Nanobody design against a DUF3717 domain-containing protein

Target, a DUF3717 domain-containing protein: MNAITLPQIEAAINYWRNVSPSTGDESRLCPEAAALATPYALMIMSHRRELPMADIGDKARDALARWRAAGGE

Starting nanobody, numbered sequentially along the chain: QVQLVESGGGLVQAGGSLRLSCAASGYLPNVAMMGWYRQAPGKERELVAGIFIASGGTYYADSVKGRFTISRDNAKNTVYLQMNSLKPEDTAVYYCAAAKLREGIELYWGQGTQVTVSS

Folding the sequences together gives this model.
């Protein structure tokens, strides 16, 4: 089963922040970055450096897939 | 800045129930997850339960599944931990925490509330 690591999810969040910068209210994230914030927060709060893709919601998985398609590793 | 105030701790007999509350205030955008940690004397702080702000999904540590329920009142920015079937090993200081995404995850902590379960 594939898993996502902390460096990978951090890179994906940074990608989405650069591609779709926040607008309006300060620091509000785009939908993709916001979706990735959920598994990222869980990893930090539970002291995990990996999370199985099966435990990641559909919106976050889609955001990761599009990041990888754009060249992310 | 996020500010968290816990309440609801106390002394209860084994098998009993308690409900903890955590009221959040301050600048709340980009809070991704709120949760409850506990720390018993001589032990490391552990994540007990969490709720994802965007989806409403939940996380539970194995030691509390089926006994504890985390919930949120969106209108009041308050998170609850319903603790049922309490055991002496649940005795700990319980801390509310919020995970806010800035550059990385910033953790914010309440002051803690004591839960003591007598046999």

All structures and binding effects here were computed, and would need to be confirmed by experiment.

The first candidate carried L107Y, in the nanobody's CDR3, where Leu107 only grazed the target's Met45. Computed binding went down sharply. The variant could not be placed reliably on the target, perhaps because a rigid, polar-tipped ring did not fit where the leucine had sat.

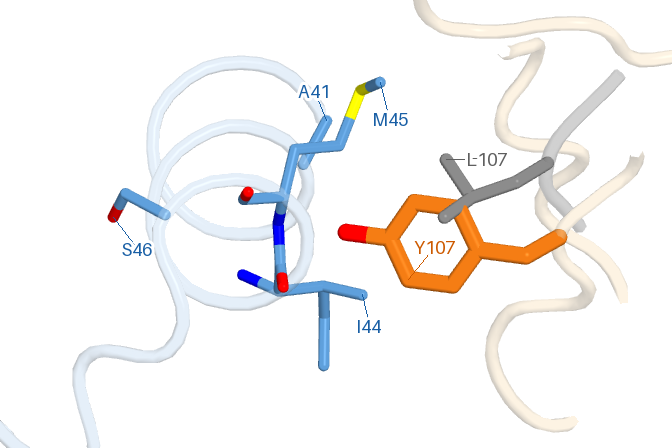
L107Y beside target Ala41, Ile44, Met45 and Ser46, with the old side chain in gray, the new one in orange and target residues in blue. Only one of the repeated predictions is pictured each time, with dashes for its possible hydrogen bonds; some don't hold up in repeat predictions, and the text doesn't count them.

P29G/N30G altered CDR1. Pro29 had no lasting contact with the target, while Asn30 hydrogen-bonded to the backbone of target Ser27 and lay against target Leu29. Computed binding stayed about level. Neither glycine held a contact, so the Asn30 interactions seemed to contribute little. The starting design remained the current lead.

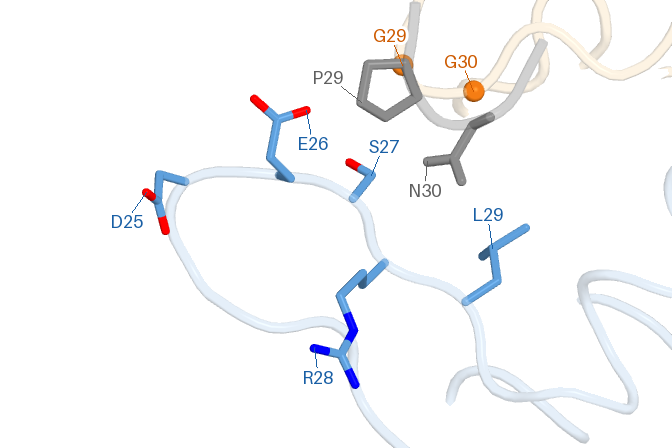
P29G/N30G near the target stretch from Asp25 to Leu29.

G104D put an acid in CDR3, at a glycine that just brushed the target's Tyr40. Computed binding went down, and the binding mode became uncertain. A carboxylate is costly to shield from water, and here it may also have been repelled by the target's Glu10.

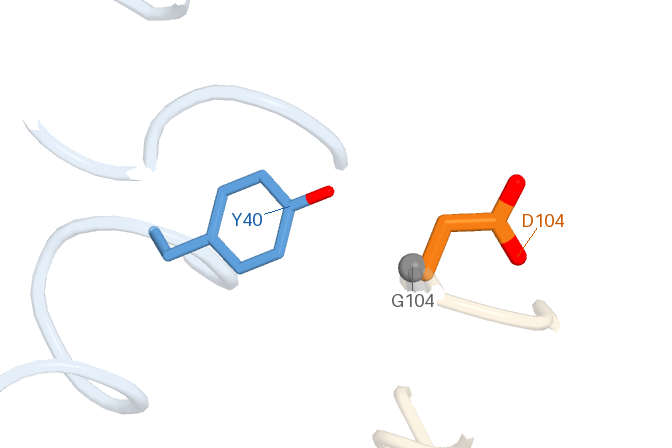
G104D with target Tyr40.

In CDR3, A99P replaced an alanine resting on the target's Met45. The result was a large drop in computed binding. No dependable complex emerged. Proline adds bulk, removes a backbone NH and restricts the chain, any of which could have upset a closely fitted site.

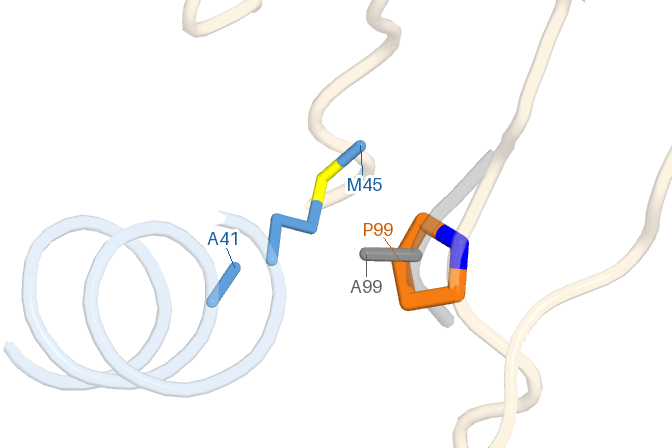
A99P, laid onto the earlier design's pose, with target Ala41 and Met45.

A32F enlarged a CDR1 alanine that sat against Ala37 of a target helix. Computed binding fell steeply. The prediction gave no trustworthy arrangement of the two proteins, and the likely reason was a ring too broad and stiff for the space beside the helix.

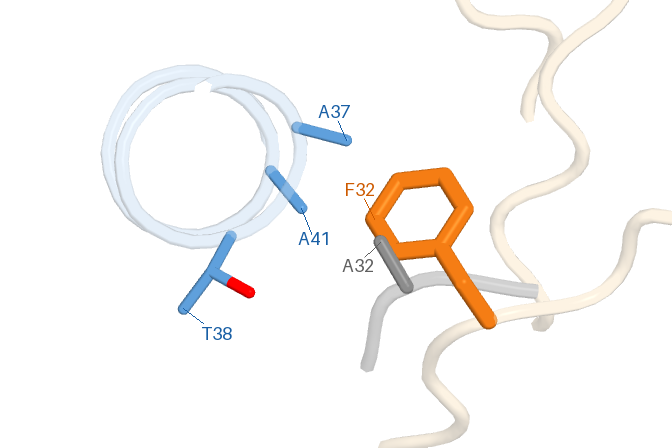
A32F with target Ala37, Thr38 and Ala41.

A32L changed the same alanine, with its contact to target Ala37, to leucine. Computed binding went up, and this candidate became the current lead. Leu32 kept Ala37 and also reached the target's Ala41, one helical turn along. The small target alanines probably left a shallow nonpolar patch that leucine could cover without the bulk of phenylalanine. The gain came even though the nanobody's Tyr27 lost its hydrogen bond to the backbone of target Glu26.

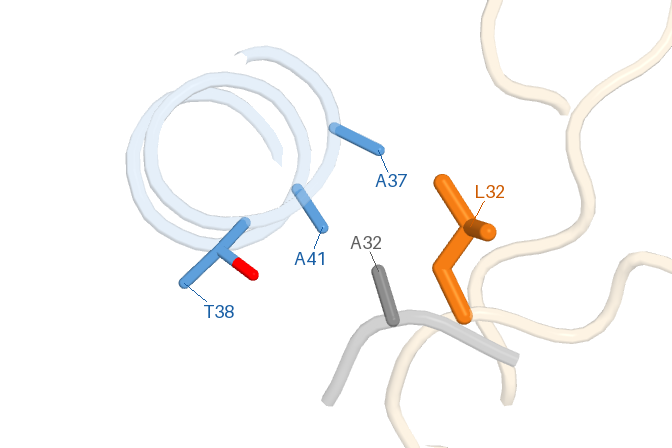
A32L with target Ala37, Thr38 and Ala41.

E103R reversed the charge of a CDR3 residue whose backbone hydrogen-bonded to the target's Arg17. There was little change in computed binding, and the mutation was not kept. Arg103 only skimmed target Asn14 and Arg17. The glutamate's charge therefore appeared to matter little, despite the arginine opposite.

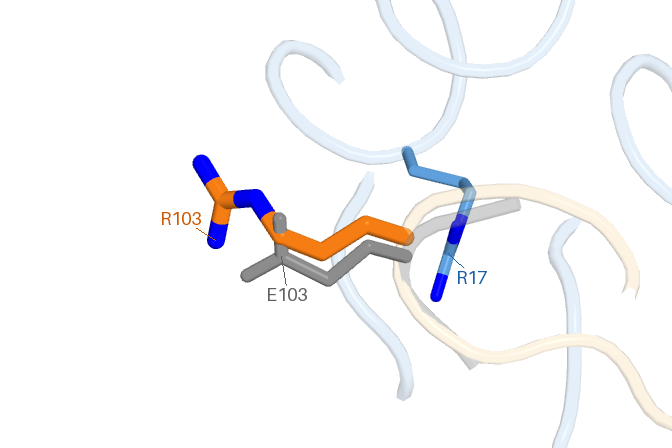
E103R with target Arg17.

G104I added a branched, nonpolar side chain at the CDR3 glycine lightly touching target Tyr40. Computed binding rose, and the mutation joined A32L in the current lead. Ile104 lay against the target's Glu10, while the backbone hydrogen bond of nanobody Glu103 moved from target Arg17 to Asn14. Isoleucine could plausibly cover the glutamate's methylene groups without the like charge that aspartate had brought, and it may also have steadied the loop.

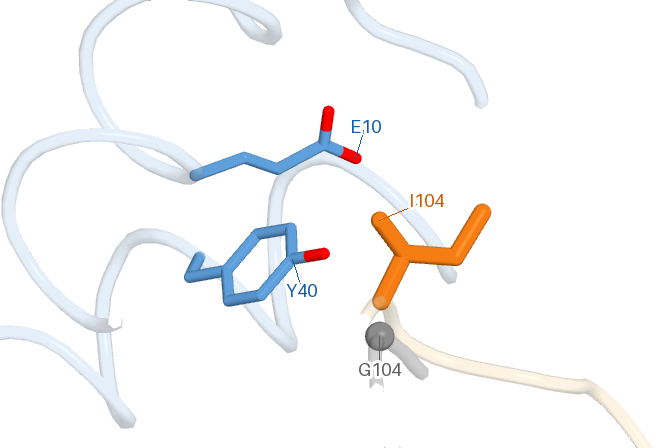
G104I with target Glu10 and Tyr40.

R102K exchanged one basic residue for another in CDR3, where the backbone of Arg102 hydrogen-bonded to the target's Arg17. Computed binding held steady, so the current lead stood. Lys102 made the same bond, as might be expected of a contact that did not use the side chain.

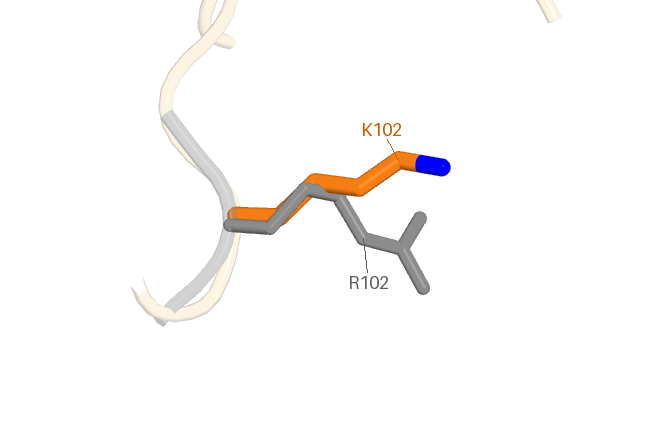
A close-up of R102K.

I105F replaced a well-connected CDR3 residue. Ile105 made a backbone hydrogen bond to target Tyr40 and nestled against Tyr40, Ala41 and Ile44. Computed binding went down by a wide margin. The variant found no convincing position on the target, suggesting that the space isoleucine filled could not take an aromatic ring.

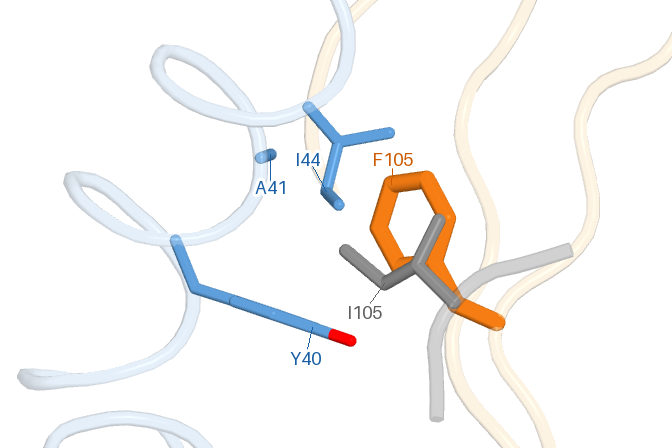
I105F with target Tyr40, Ala41 and Ile44.

A99Y returned to the CDR3 alanine against target Met45. A large loss of computed binding followed. As with proline, the complex could not be modelled with confidence. Met45 was also contacted by the nanobody's Met33, Tyr37 and Leu47, so there was probably little room left for a tyrosine.

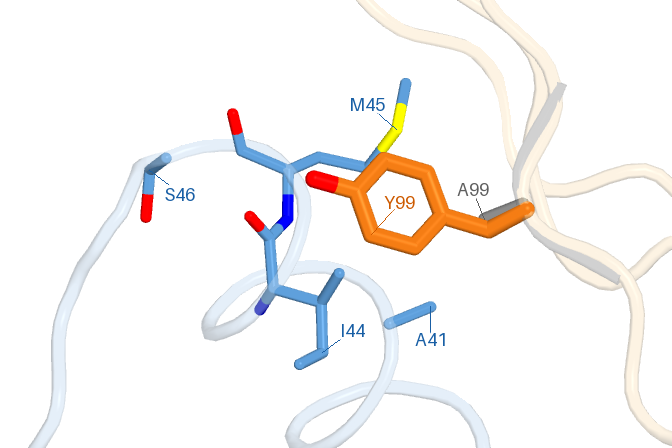
A99Y, laid onto the earlier design's pose, with target Ala41, Ile44, Met45 and Ser46.

The candidate Y59N/I104L changed Tyr59 in CDR2, which touched target Leu42, and Ile104 in CDR3, which touched target Glu10. Computed binding was essentially unchanged, and neither mutation was carried forward. Asn59 and Leu104 kept those same partners, and the backbone of nanobody Glu103 regained its bond to target Arg17. Both positions seemed to allow some variation, though opposing effects could have cancelled.

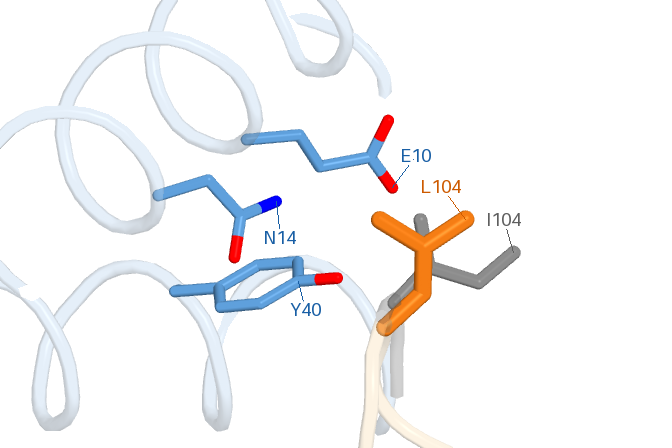
I104L with target Glu10, Asn14 and Tyr40.

S55T/L101F paired a mutation at CDR2 Ser55, which had no persistent target contact, with one at CDR3 Leu101, which leaned on target Arg17. Computed binding declined. Thr55 likewise made no regular contact, whereas Phe101 touched target Ile13, Arg17, Leu29 and Tyr40. That wider reach did not explain the loss. The ring may have crowded the site, but neither mutation was tested alone.

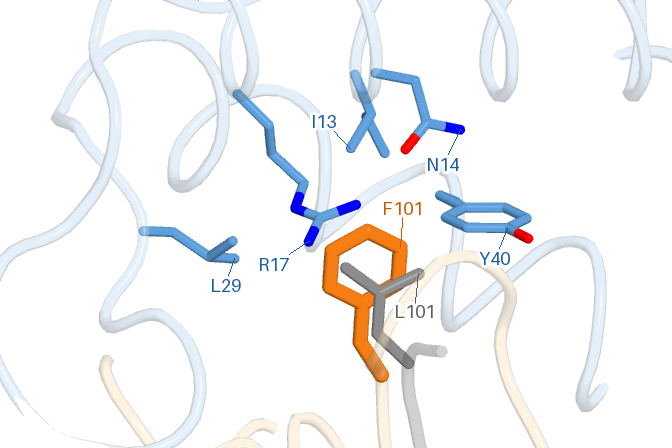
L101F with target Ile13, Asn14, Arg17, Leu29 and Tyr40.

I105V shortened the CDR3 isoleucine that met target Tyr40, Ala41 and Ile44. Computed binding went down. Val105 retained the backbone hydrogen bond to Tyr40 and the side-chain contacts with Tyr40 and Ile44, but no longer reached Ala41. Taken with the phenylalanine result, this suggested a closely sized site that valine underfilled.

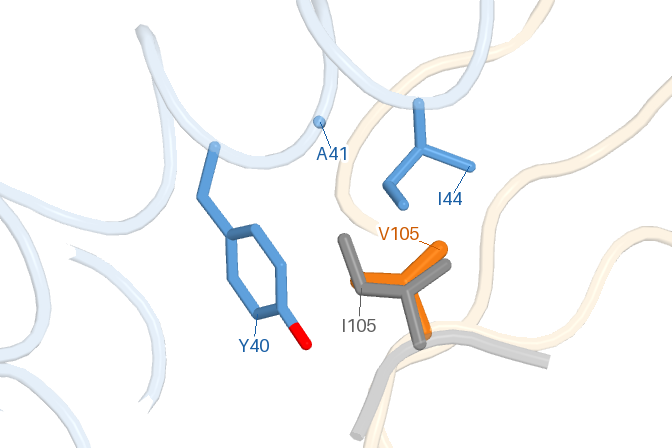
I105V with target Tyr40, Ala41 and Ile44.

R102N/E103R changed neighboring CDR3 residues whose backbones hydrogen-bonded to target Arg17 and Asn14, respectively. Computed binding went up, making this candidate the current lead. Asn102 and Arg103 kept the same bonds, so the contacts offered no explanation. E103R alone had made little difference, but that was before Ile104 was present, and R102N was never tried alone. The gain could only be assigned to the pair.

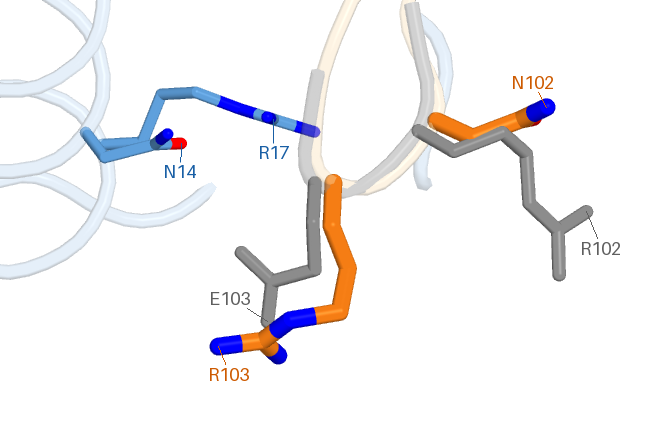
R102N/E103R with target Asn14 and Arg17.

M33I/L107K altered CDR1 Met33, which spanned target Ala41, Leu42 and Met45, and CDR3 Leu107, which by then rested on target Ile44. Computed binding dropped heavily, and no reliable complex was predicted. Isoleucine may have lacked methionine's reach and flexibility, or lysine may have brought a charge too close to a nonpolar surface. The two effects could not be separated.

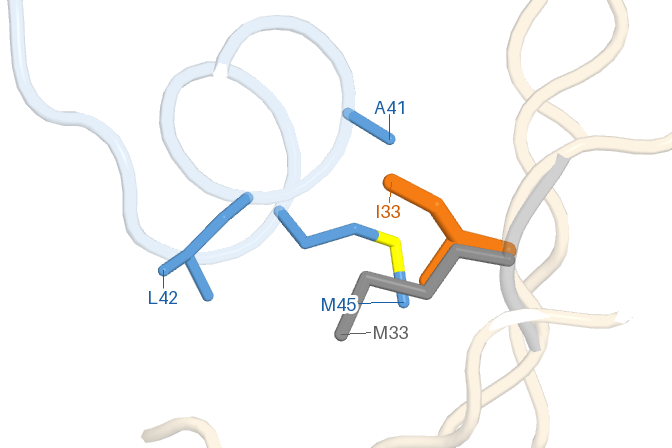
M33I, laid onto the earlier design's pose, with target Ala41, Leu42 and Met45.

R103D/I105L changed Arg103, whose backbone bonded to target Asn14, and Ile105, seated against target Tyr40, Ala41 and Ile44. This sent computed binding far down. Leu105 kept the isoleucine's contacts, but Asp103 only brushed target Asn14 and Arg17. Elsewhere, nanobody Leu32 lost target Ala41, Leu101 lost Tyr40 and Ile104 lost Glu10. The fit appeared to have loosened broadly, through either mutation or both. Negative charge alone was an unlikely cause, since glutamate had been tolerated at 103.

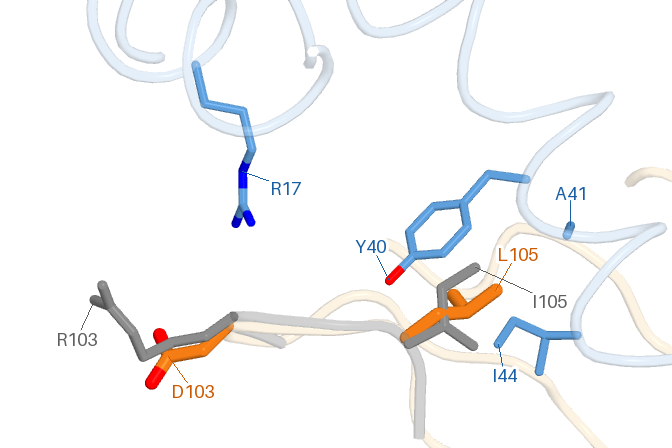
R103D/I105L with target Arg17, Tyr40, Ala41 and Ile44.

A97R/A99V enlarged CDR3 Ala97, which was in marginal contact with target Met45, and Ala99, which sat against it. Computed binding went down greatly. Both new side chains touched Met45, but nanobody Leu101 came away from target Tyr40 and Ile104 from Glu10, while the backbone bond of Arg103 switched from target Asn14 to Arg17. Extra bulk near Met45 may have displaced the loop, in keeping with the other substitutions at 99, although the arginine could have been responsible too.

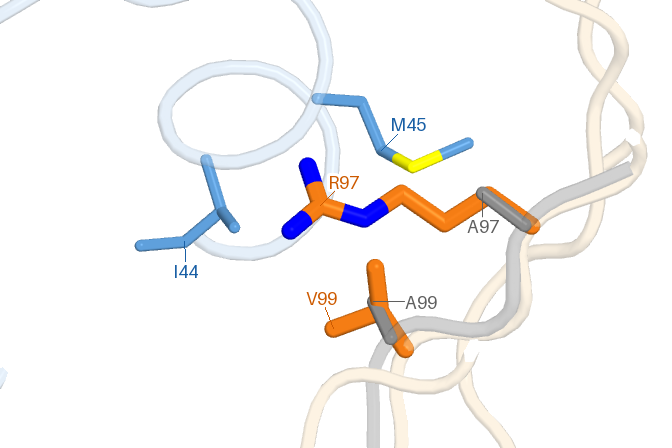
A97R/A99V with target Ile44 and Met45.

The best design overall carried A32L/R102N/E103R/G104I. Its computed binding was far above that of the starting nanobody, and its interface was predicted with confidence.

Final nanobody: QVQLVESGGGLVQAGGSLRLSCAASGYLPNVLMMGWYRQAPGKERELVAGIFIASGGTYYADSVKGRFTISRDNAKNTVYLQMNSLKPEDTAVYYCAAAKLNRIIELYWGQGTQVTVSS

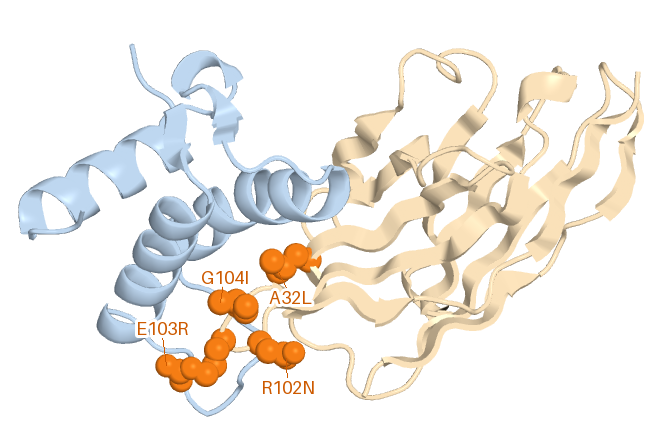
The whole final complex, with the target in pale blue, the nanobody in pale orange and the side chains that differ from the start as orange spheres.

The predictions favored a close, largely nonpolar fit along the target helix from Ala37 to Ser46. Target Met45 was central, surrounded by the nanobody's Met33, Tyr37, Leu47 and Ala99, with Tyr37 also hydrogen-bonding to its backbone. Nanobody Phe52 and Tyr59 covered target Leu42. Side-chain size mattered along this helix: the preferred residues were leucine at 32 over target Ala37 and Ala41, a small alanine at 99, isoleucine at 105 against Tyr40, Ala41 and Ile44, and leucine at 107 beside Ile44.

CDR3 also reached the target helix bearing Glu10, Asn14 and Arg17. Here the predictions favored an aliphatic side chain at 104 against Glu10, with Leu101 retained among target Arg17, Leu29 and Tyr40. Positions 102 and 103 bonded through their backbones and accepted several polar side chains, with asparagine and arginine the best pair tried. The CDR1 hydrogen bonds to target Glu26 and Ser27 appeared dispensable.

The predictions argued against aromatic rings at nanobody positions 32, 99, 105 and 107, proline at 99, aspartate at 104 and valine at 105. Phenylalanine at 101, isoleucine at 33, lysine at 107, aspartate at 103, leucine at 105, arginine at 97 and valine at 99 also called for caution, though each lowered computed binding only as part of a pair and was never tested alone.